Student: The target is a MurR/RpiR family transcriptional regulator from the Sinorhizobium/Ensifer group, or perhaps one domain of it: MKVSEATRRPGDVTELRAMVASRALRLPRQLEQVARKALARPDLIAFGSARSVASACSVSPTTVTRLATVLGFESFRDFKTFFQQHLRKMSHS

The starting minibinder is: DLRWENLSKENRKIFLEMVDEYDAMFDKEVEKRGGLSKEELEELYNEYDEAILKRFKEIVAENQ

The predicted pose of the binder on its target:
């Protein structure tokens, strides 16, 4: 089994929610805090910076960017884009 | 605390357009520089990310 190749980025927020809820990823506590916050407040990620998200979650900015990597995103920016696209789908007007 | 649901249609459009513009600028800068370390990429990303956030907060504050 390959560690990095076994991690597939979720295709949408619904899939991410299922991944977190199933605990298949076995996220460390701080990473799980960020993941759960992002699912509760996708706009916080979509609008935020690594620093502002870290402040909201009471973690370091490195923890925020590490979550993106662990989830299979290339970067925090890819992670933000994922949530921005989610918000676009929810907003028609 | 900025909430997506409290933004006007105009502000939502402005935000998404700004994100698209900065995203393209970031990608071009990364390709132009080439060979950036992880640390250098992170620093450049933070600059673009904070510029977007700062500019968006200003627009929202002045148009609300």
């Amino acid at each position: 089994m390959k560690v990095s190749e076994a991690t597939r980025r979720p295709g949408d927020v619904t899939e991410l929610r299922a991944m977190v809820a199933s605990r298949a990823l076995r996220l460390p506590r701080q990473l799980e805090q960020v993941a759960r916050k992002a699912l509760a407040r996708p706009d916080l990620i979509a609008f935020g910076s690594a620093r502002s998200v870290a402040s909201a979650c009471s973690v370091s900015p490195t923890t925020v960017t590490r979550l993106a990597t662990v989830l299979g995103f290339e970067s925090f920016r890819d992670f933000k884009t994922f949530f921005q696209q989610h918000l676009r789908k929810m907003s028609h007007s | 605390d900025l909430r997506w649901e409290n933004l006007s249609k105009e502000n939502r459009k402005i935000f998404l357009e700004m994100v698209d513009e900065y995203d393209a600028m970031f990608d071009k800068e990364v390709e132009k520089r080439g060979g950036l370390s992880k640390e250098e990429l992170e620093e450049l990303y933070n600059e673009y990310d904070e510029a977007i956030l700062k500019r968006f907060k200003e627009i929202v504050a002045e148009n609300q």

Where do they meet?

Tutor: The binder's opening loop and two helices cover the target's Phe47 and Leu87, amid positive side chains including Arg41, Arg51, Arg77, Lys80 and Arg88. Every structure and binding effect here is computed, not measured. We compare each variant with the reference, the best design so far.

Student: The binder's Trp4 touches target Asp43, Phe47 and Leu87, and its Arg12 grazes Ser91. With phenylalanine in place of Trp4 and leucine in place of Arg12, would the complex be more or less stable?

Tutor: About equally stable in the prediction, so the reference stays. Phe4 trades target Phe47 for Met90, while Leu12 reaches Phe47, perhaps compensating.

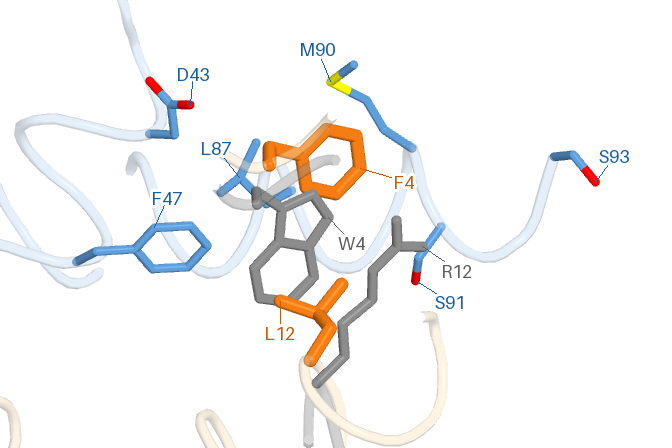
Phenylalanine in place of Trp4 and leucine in place of Arg12, near target Asp43, Phe47 and Leu87, with old side chains gray, new ones orange and target residues blue. These views use one predicted model apiece and draw its polar contacts as dashes; the description keeps to bonds found in a majority of the models.

Student: Asp1 skims target Arg41, and Leu16 rests against Arg88. Rate serine in place of Asp1 with arginine in place of Leu16.

Tutor: Very harmful, most likely: no reliable complex is predicted. Arg16 may repel the target's Arg88, though either mutation could be responsible.

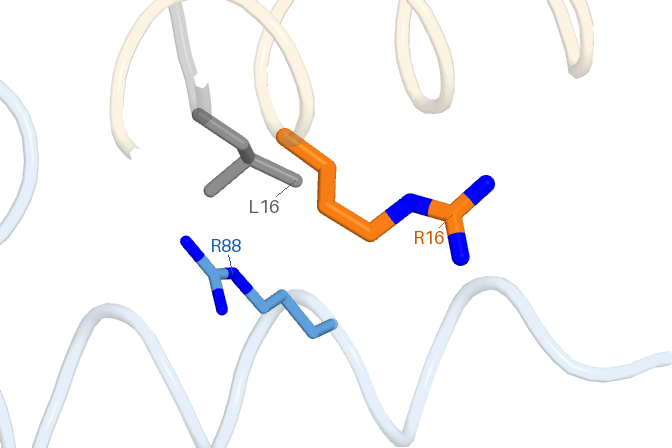
Arginine in place of Leu16, beside target Arg88.

Student: Leu16 meets target Arg88, while Asp23 and Glu50 form salt bridges with Arg77 and Arg51. How do tyrosine in place of Leu16, glutamate in place of Asp23 and lysine in place of Glu50 alter the interaction?

Tutor: It is predicted to be greatly diminished, with no dependable placement. Reversing the charge opposite target Arg51 is a plausible cause.

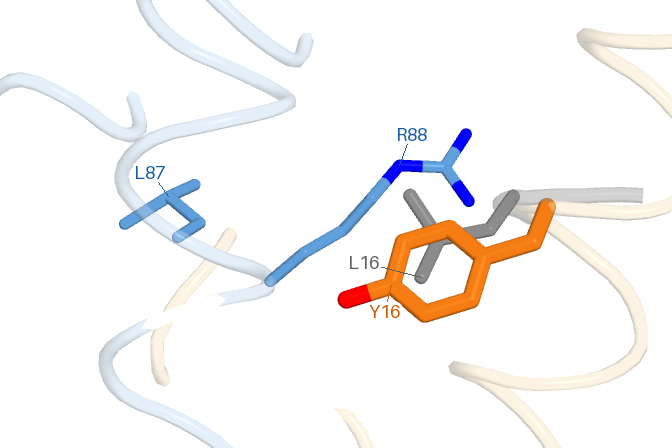
Tyrosine in place of Leu16, laid onto the reference's pose near target Leu87 and Arg88.

Student: Val19 brushes target Gln84, and Asp20 pairs with Arg88. What happens to binding with methionine in place of Val19 and proline in place of Asp20?

Tutor: Predicted binding rises sharply, making this the reference. Met19 packs against target Gln84, while Pro20 has no lasting contact. On the second helix, Glu43 gains a salt bridge to target Arg51, and Asn46 touches Arg51 and hydrogen-bonds to Ala50's backbone. Proline often bends helices, so the binder may be settling differently.

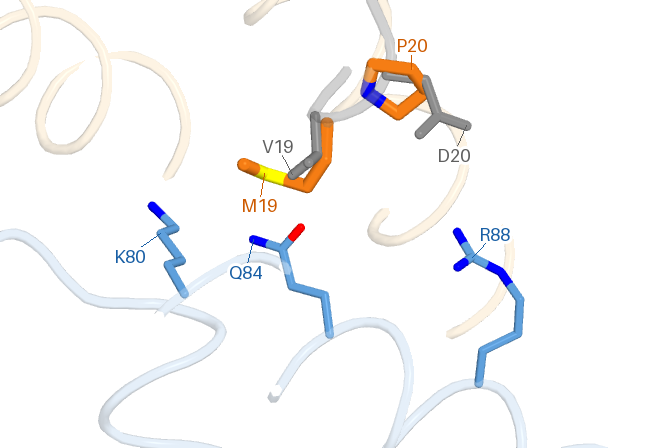
Methionine in place of Val19 and proline in place of Asp20, near target Lys80, Gln84 and Arg88.

Student: Trp4 and Leu53 both touch target Phe47. Would phenylalanine in place of Trp4 and valine in place of Leu53 make the complex more or less stable?

Tutor: Far less stable, by prediction. Phe4 keeps tryptophan's contacts, but Val53 scarcely reaches target Phe47, Leu2 loses it, and Asn46 loses its hydrogen bond. Shorter side chains may leave that ring poorly enclosed.

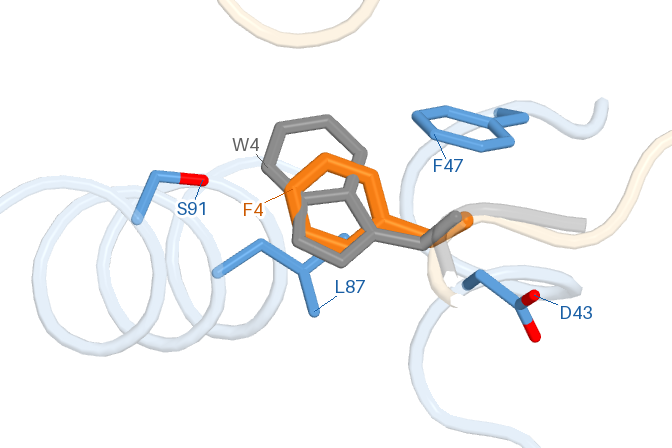
Phenylalanine in place of Trp4, near target Asp43, Phe47 and Leu87.

Student: Phe15 covers target Ala46 and Phe47, Tyr45 meets Arg77, and Asp49 touches Ser49 and pairs with Lys80. Rate isoleucine in place of Phe15, tryptophan in place of Tyr45 and tyrosine in place of Asp49.

Tutor: Probably very harmful, as no convincing complex emerges. Swapping the charged partner of target Lys80 for a bulky ring is one suspect.

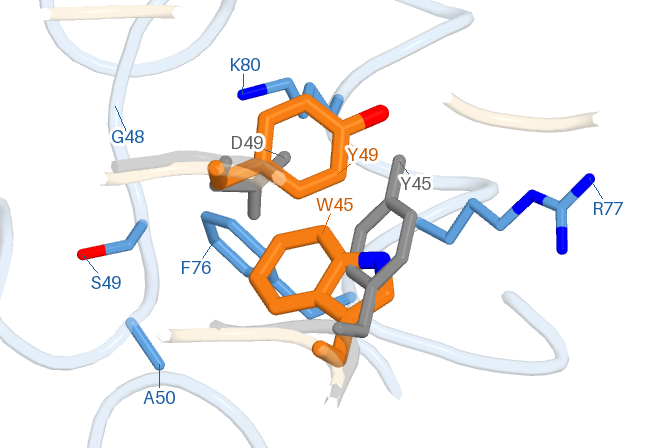
Tyrosine in place of Asp49 and tryptophan in place of Tyr45, near target Ser49, Arg77 and Lys80.

Student: Leu16 contacts target Arg88, and Tyr45 lies against Arg77. How do tyrosine in place of Leu16 and aspartate in place of Tyr45 alter the interaction?

Tutor: They leave the modelled interaction about unaltered, so neither is kept. Tyr16 packs against target Gln84 and Arg88 and hydrogen-bonds to their backbones, while Asp45 only grazes Phe76 and Arg77. Gain and loss may cancel.

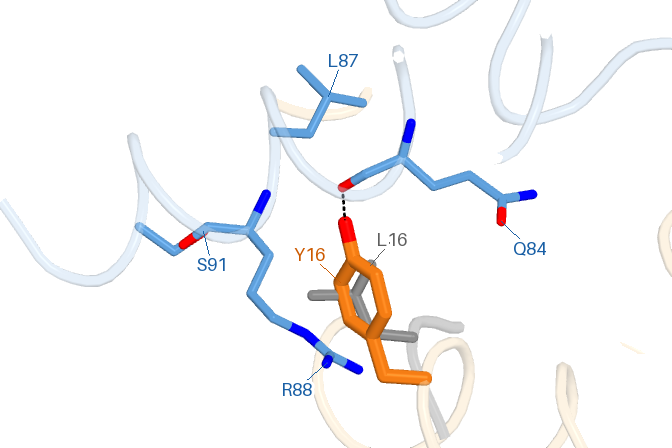
Tyrosine in place of Leu16, near target Gln84, Leu87 and Arg88.

Student: Leu2 touches target Phe47, and Leu16 touches Arg88. What happens with proline in place of Leu2 and lysine in place of Leu16?

Tutor: Predicted binding falls steeply, leaving no trustworthy pose. Positive charge again faces target Arg88, and proline may also distort the loop.

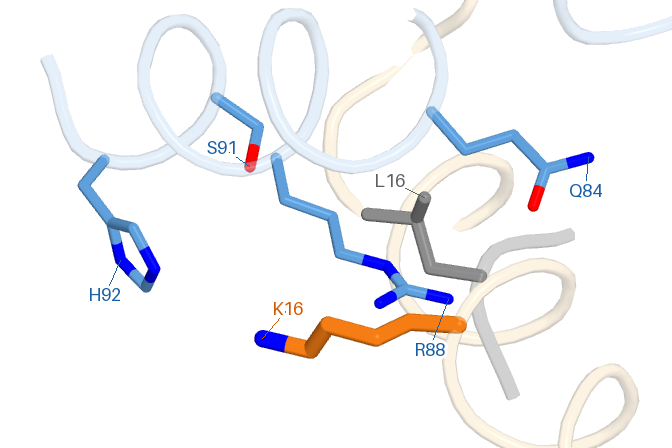
Lysine in place of Leu16, near target Gln84 and Arg88.

Student: Leu2 meets target Phe47, and Glu43 pairs with Arg51. With tyrosine in place of Leu2 and glutamine in place of Glu43, is the complex more or less stable?

Tutor: Much less stable, the prediction says, with no settled arrangement. Glutamine cannot form the salt bridge, and tyrosine may crowd the loop.

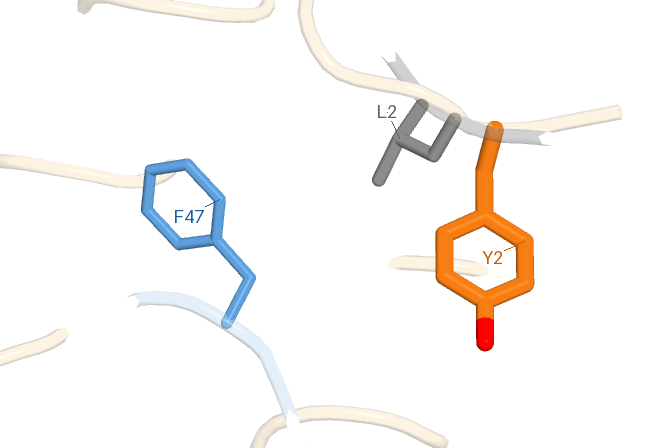
Tyrosine in place of Leu2, beside target Phe47.

Student: Glu43 pairs with target Arg51, and Leu53 touches Phe47. Rate alanine in place of Glu43 with tyrosine in place of Leu53.

Tutor: Strongly harmful, most likely. Tyr53 still reaches target Phe47, but Ala43 holds no contact and Asn46 loses its bond to Ala50. The second helix probably loses an anchor.

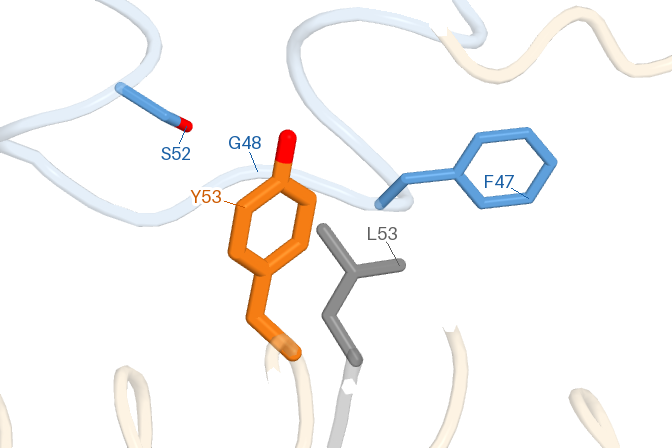
Tyrosine in place of Leu53, near target Phe47, Gly48 and Ser52.

Student: Asp1 now pairs with target Arg41, and Phe15 covers Ala46 and Phe47. How do glutamate in place of Asp1 and methionine in place of Phe15 alter the interaction?

Tutor: The predicted interaction is diminished. Glu1 keeps the salt bridge, but Met15 retains only target Phe47. That ring gains the binder's Leu16 and Met19 while losing Leu2, Leu7 and Leu53, suggesting a poorer fit.

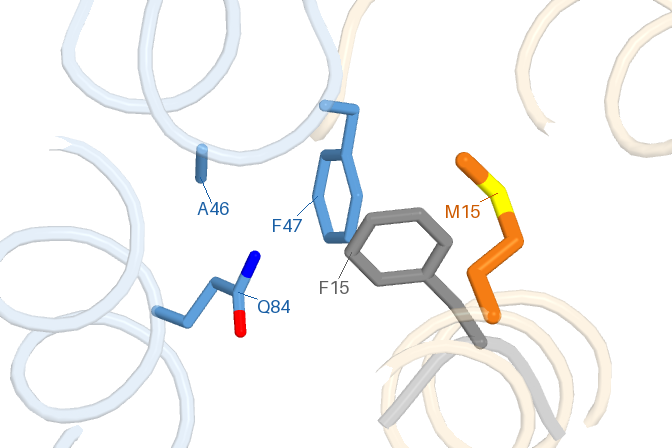
Methionine in place of Phe15, near target Ala46, Phe47 and Gln84.

Student: Phe15 covers target Ala46 and Phe47, Met19 meets Gln84, and Phe26 skims Arg77. What happens with tyrosine in place of Phe15, valine in place of Met19 and leucine in place of Phe26?

Tutor: Binding likely goes up, and this becomes the reference. Val19 still meets target Gln84, and Leu26 skims Arg77. Tyr15 stays against Phe47 and hydrogen-bonds to Ala46's backbone. Its added hydroxyl may explain the gain, though no variant isolates it.

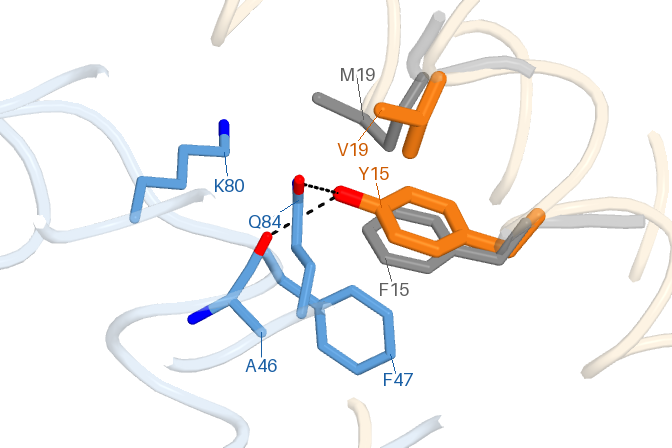
Tyrosine in place of Phe15 and valine in place of Met19, near target Ala46, Phe47 and Gln84.

Student: Leu2 touches target Phe47, while Glu43 and Glu50 both pair with Arg51. Would phenylalanine in place of Leu2, glutamine in place of Glu43 and lysine in place of Glu50 make the complex more or less stable?

Tutor: Far less stable in the model, which finds no credible pose. Losing both acidic partners of target Arg51 and adding a positive charge probably contributes.

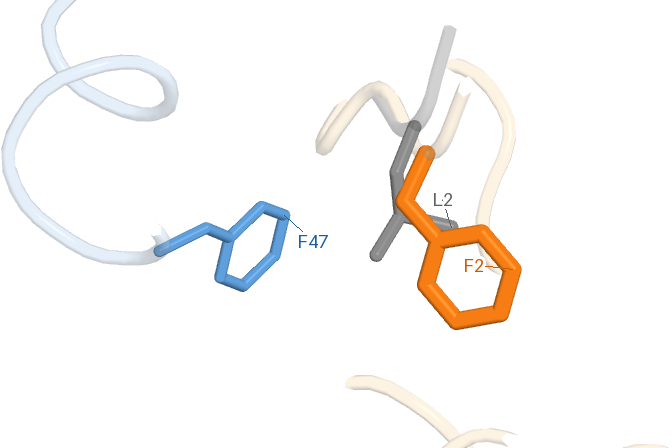
Phenylalanine in place of Leu2, beside target Phe47.

Student: Leu7 grazes target Phe47, Leu16 meets Arg88, and Glu50 pairs with Arg51. Rate methionine in place of Leu7, methionine in place of Leu16 and glutamine in place of Glu50.

Tutor: Very harmful, by prediction. Met7 packs against target Phe47 and Met16 adds Leu87, but Gln50 only brushes Ser49 and Arg51. Extra packing seemingly cannot replace the salt bridge.

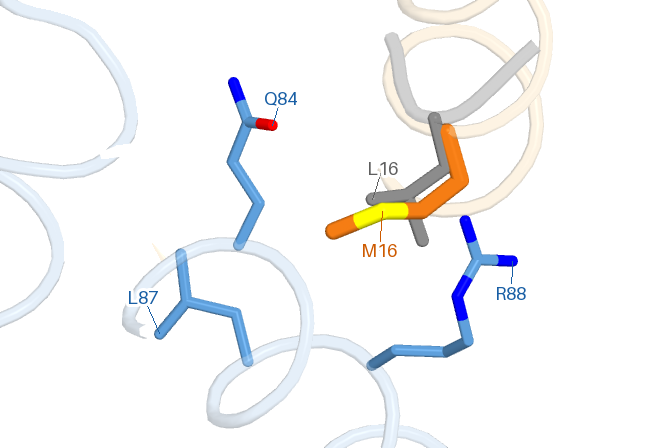
Methionine in place of Leu16, near target Gln84, Leu87 and Arg88.

Student: Leu7 grazes target Phe47, and Glu42 has no regular partner. How do isoleucine in place of Leu7 and leucine in place of Glu42 alter the interaction?

Tutor: It is expected to weaken. Ile7 packs against target Phe47 and Leu42 stays unengaged, so the contacts don't explain the decline.

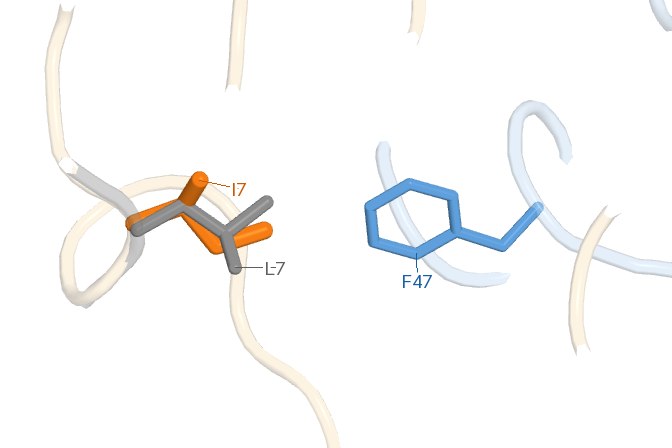
Isoleucine in place of Leu7, beside target Phe47.

Student: Leu16 rests against target Arg88, and Ile52 has no lasting target contact. What happens with phenylalanine in place of Leu16 and serine in place of Ile52?

Tutor: Binding likely goes up, giving a new reference. Phe16 spans target Gln84, Leu87 and Arg88, while Ser52 stays clear and Phe56 loses Phe47. The broader ring plausibly helps, though serine could contribute indirectly.

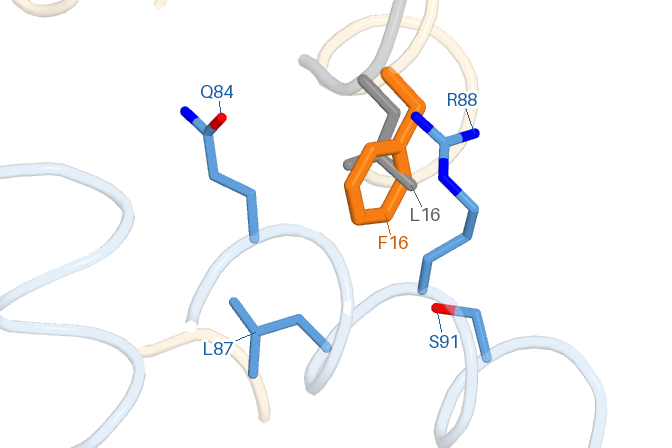
Phenylalanine in place of Leu16, near target Gln84, Leu87 and Arg88.

Student: Which design is best overall?

Tutor: That one, predicted to bind far better than the start. It carries Tyr15, Phe16, Pro20, Leu26 and Ser52: DLRWENLSKENRKIYFEMVPEYDAMLDKEVEKRGGLSKEELEELYNEYDEASLKRFKEIVAENQ

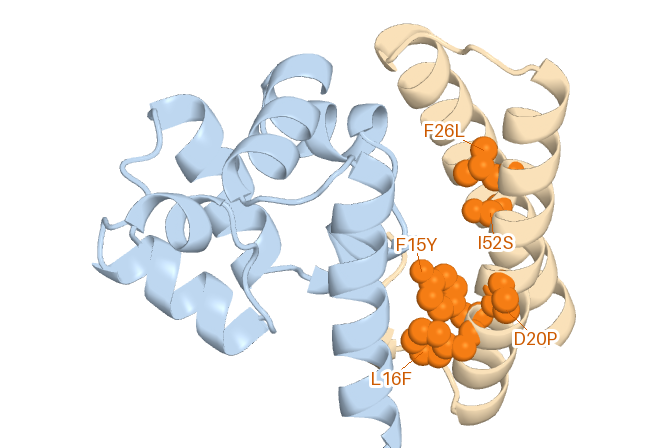
The whole final complex, with the target pale blue, the binder pale orange and side chains that differ from the start as orange spheres.

Student: What does this target want from a binder?

Tutor: The predictions favor enclosing its Phe47 with the binder's Leu2, Trp4, Leu53 and Tyr15, whose hydroxyl can also reach the target backbone. An uncharged ring at binder position 16 suits target Gln84, Leu87 and Arg88. Around that core, they favor acidic side chains facing the target's positive ones: Glu43 and Glu50 for Arg51, Asp49 for Lys80, Asp23 and Asp27 for Arg77, and Asp1 for Arg41. Not every salt bridge is needed, since the design improves when Pro20 replaces Asp20.

They disfavor positive charge at binder positions 16 and 50, neutralizing Glu43 or Glu50, and replacing Leu2, Leu7 or Leu53. Because the mutations always come in groups, each of these lessons is an inference.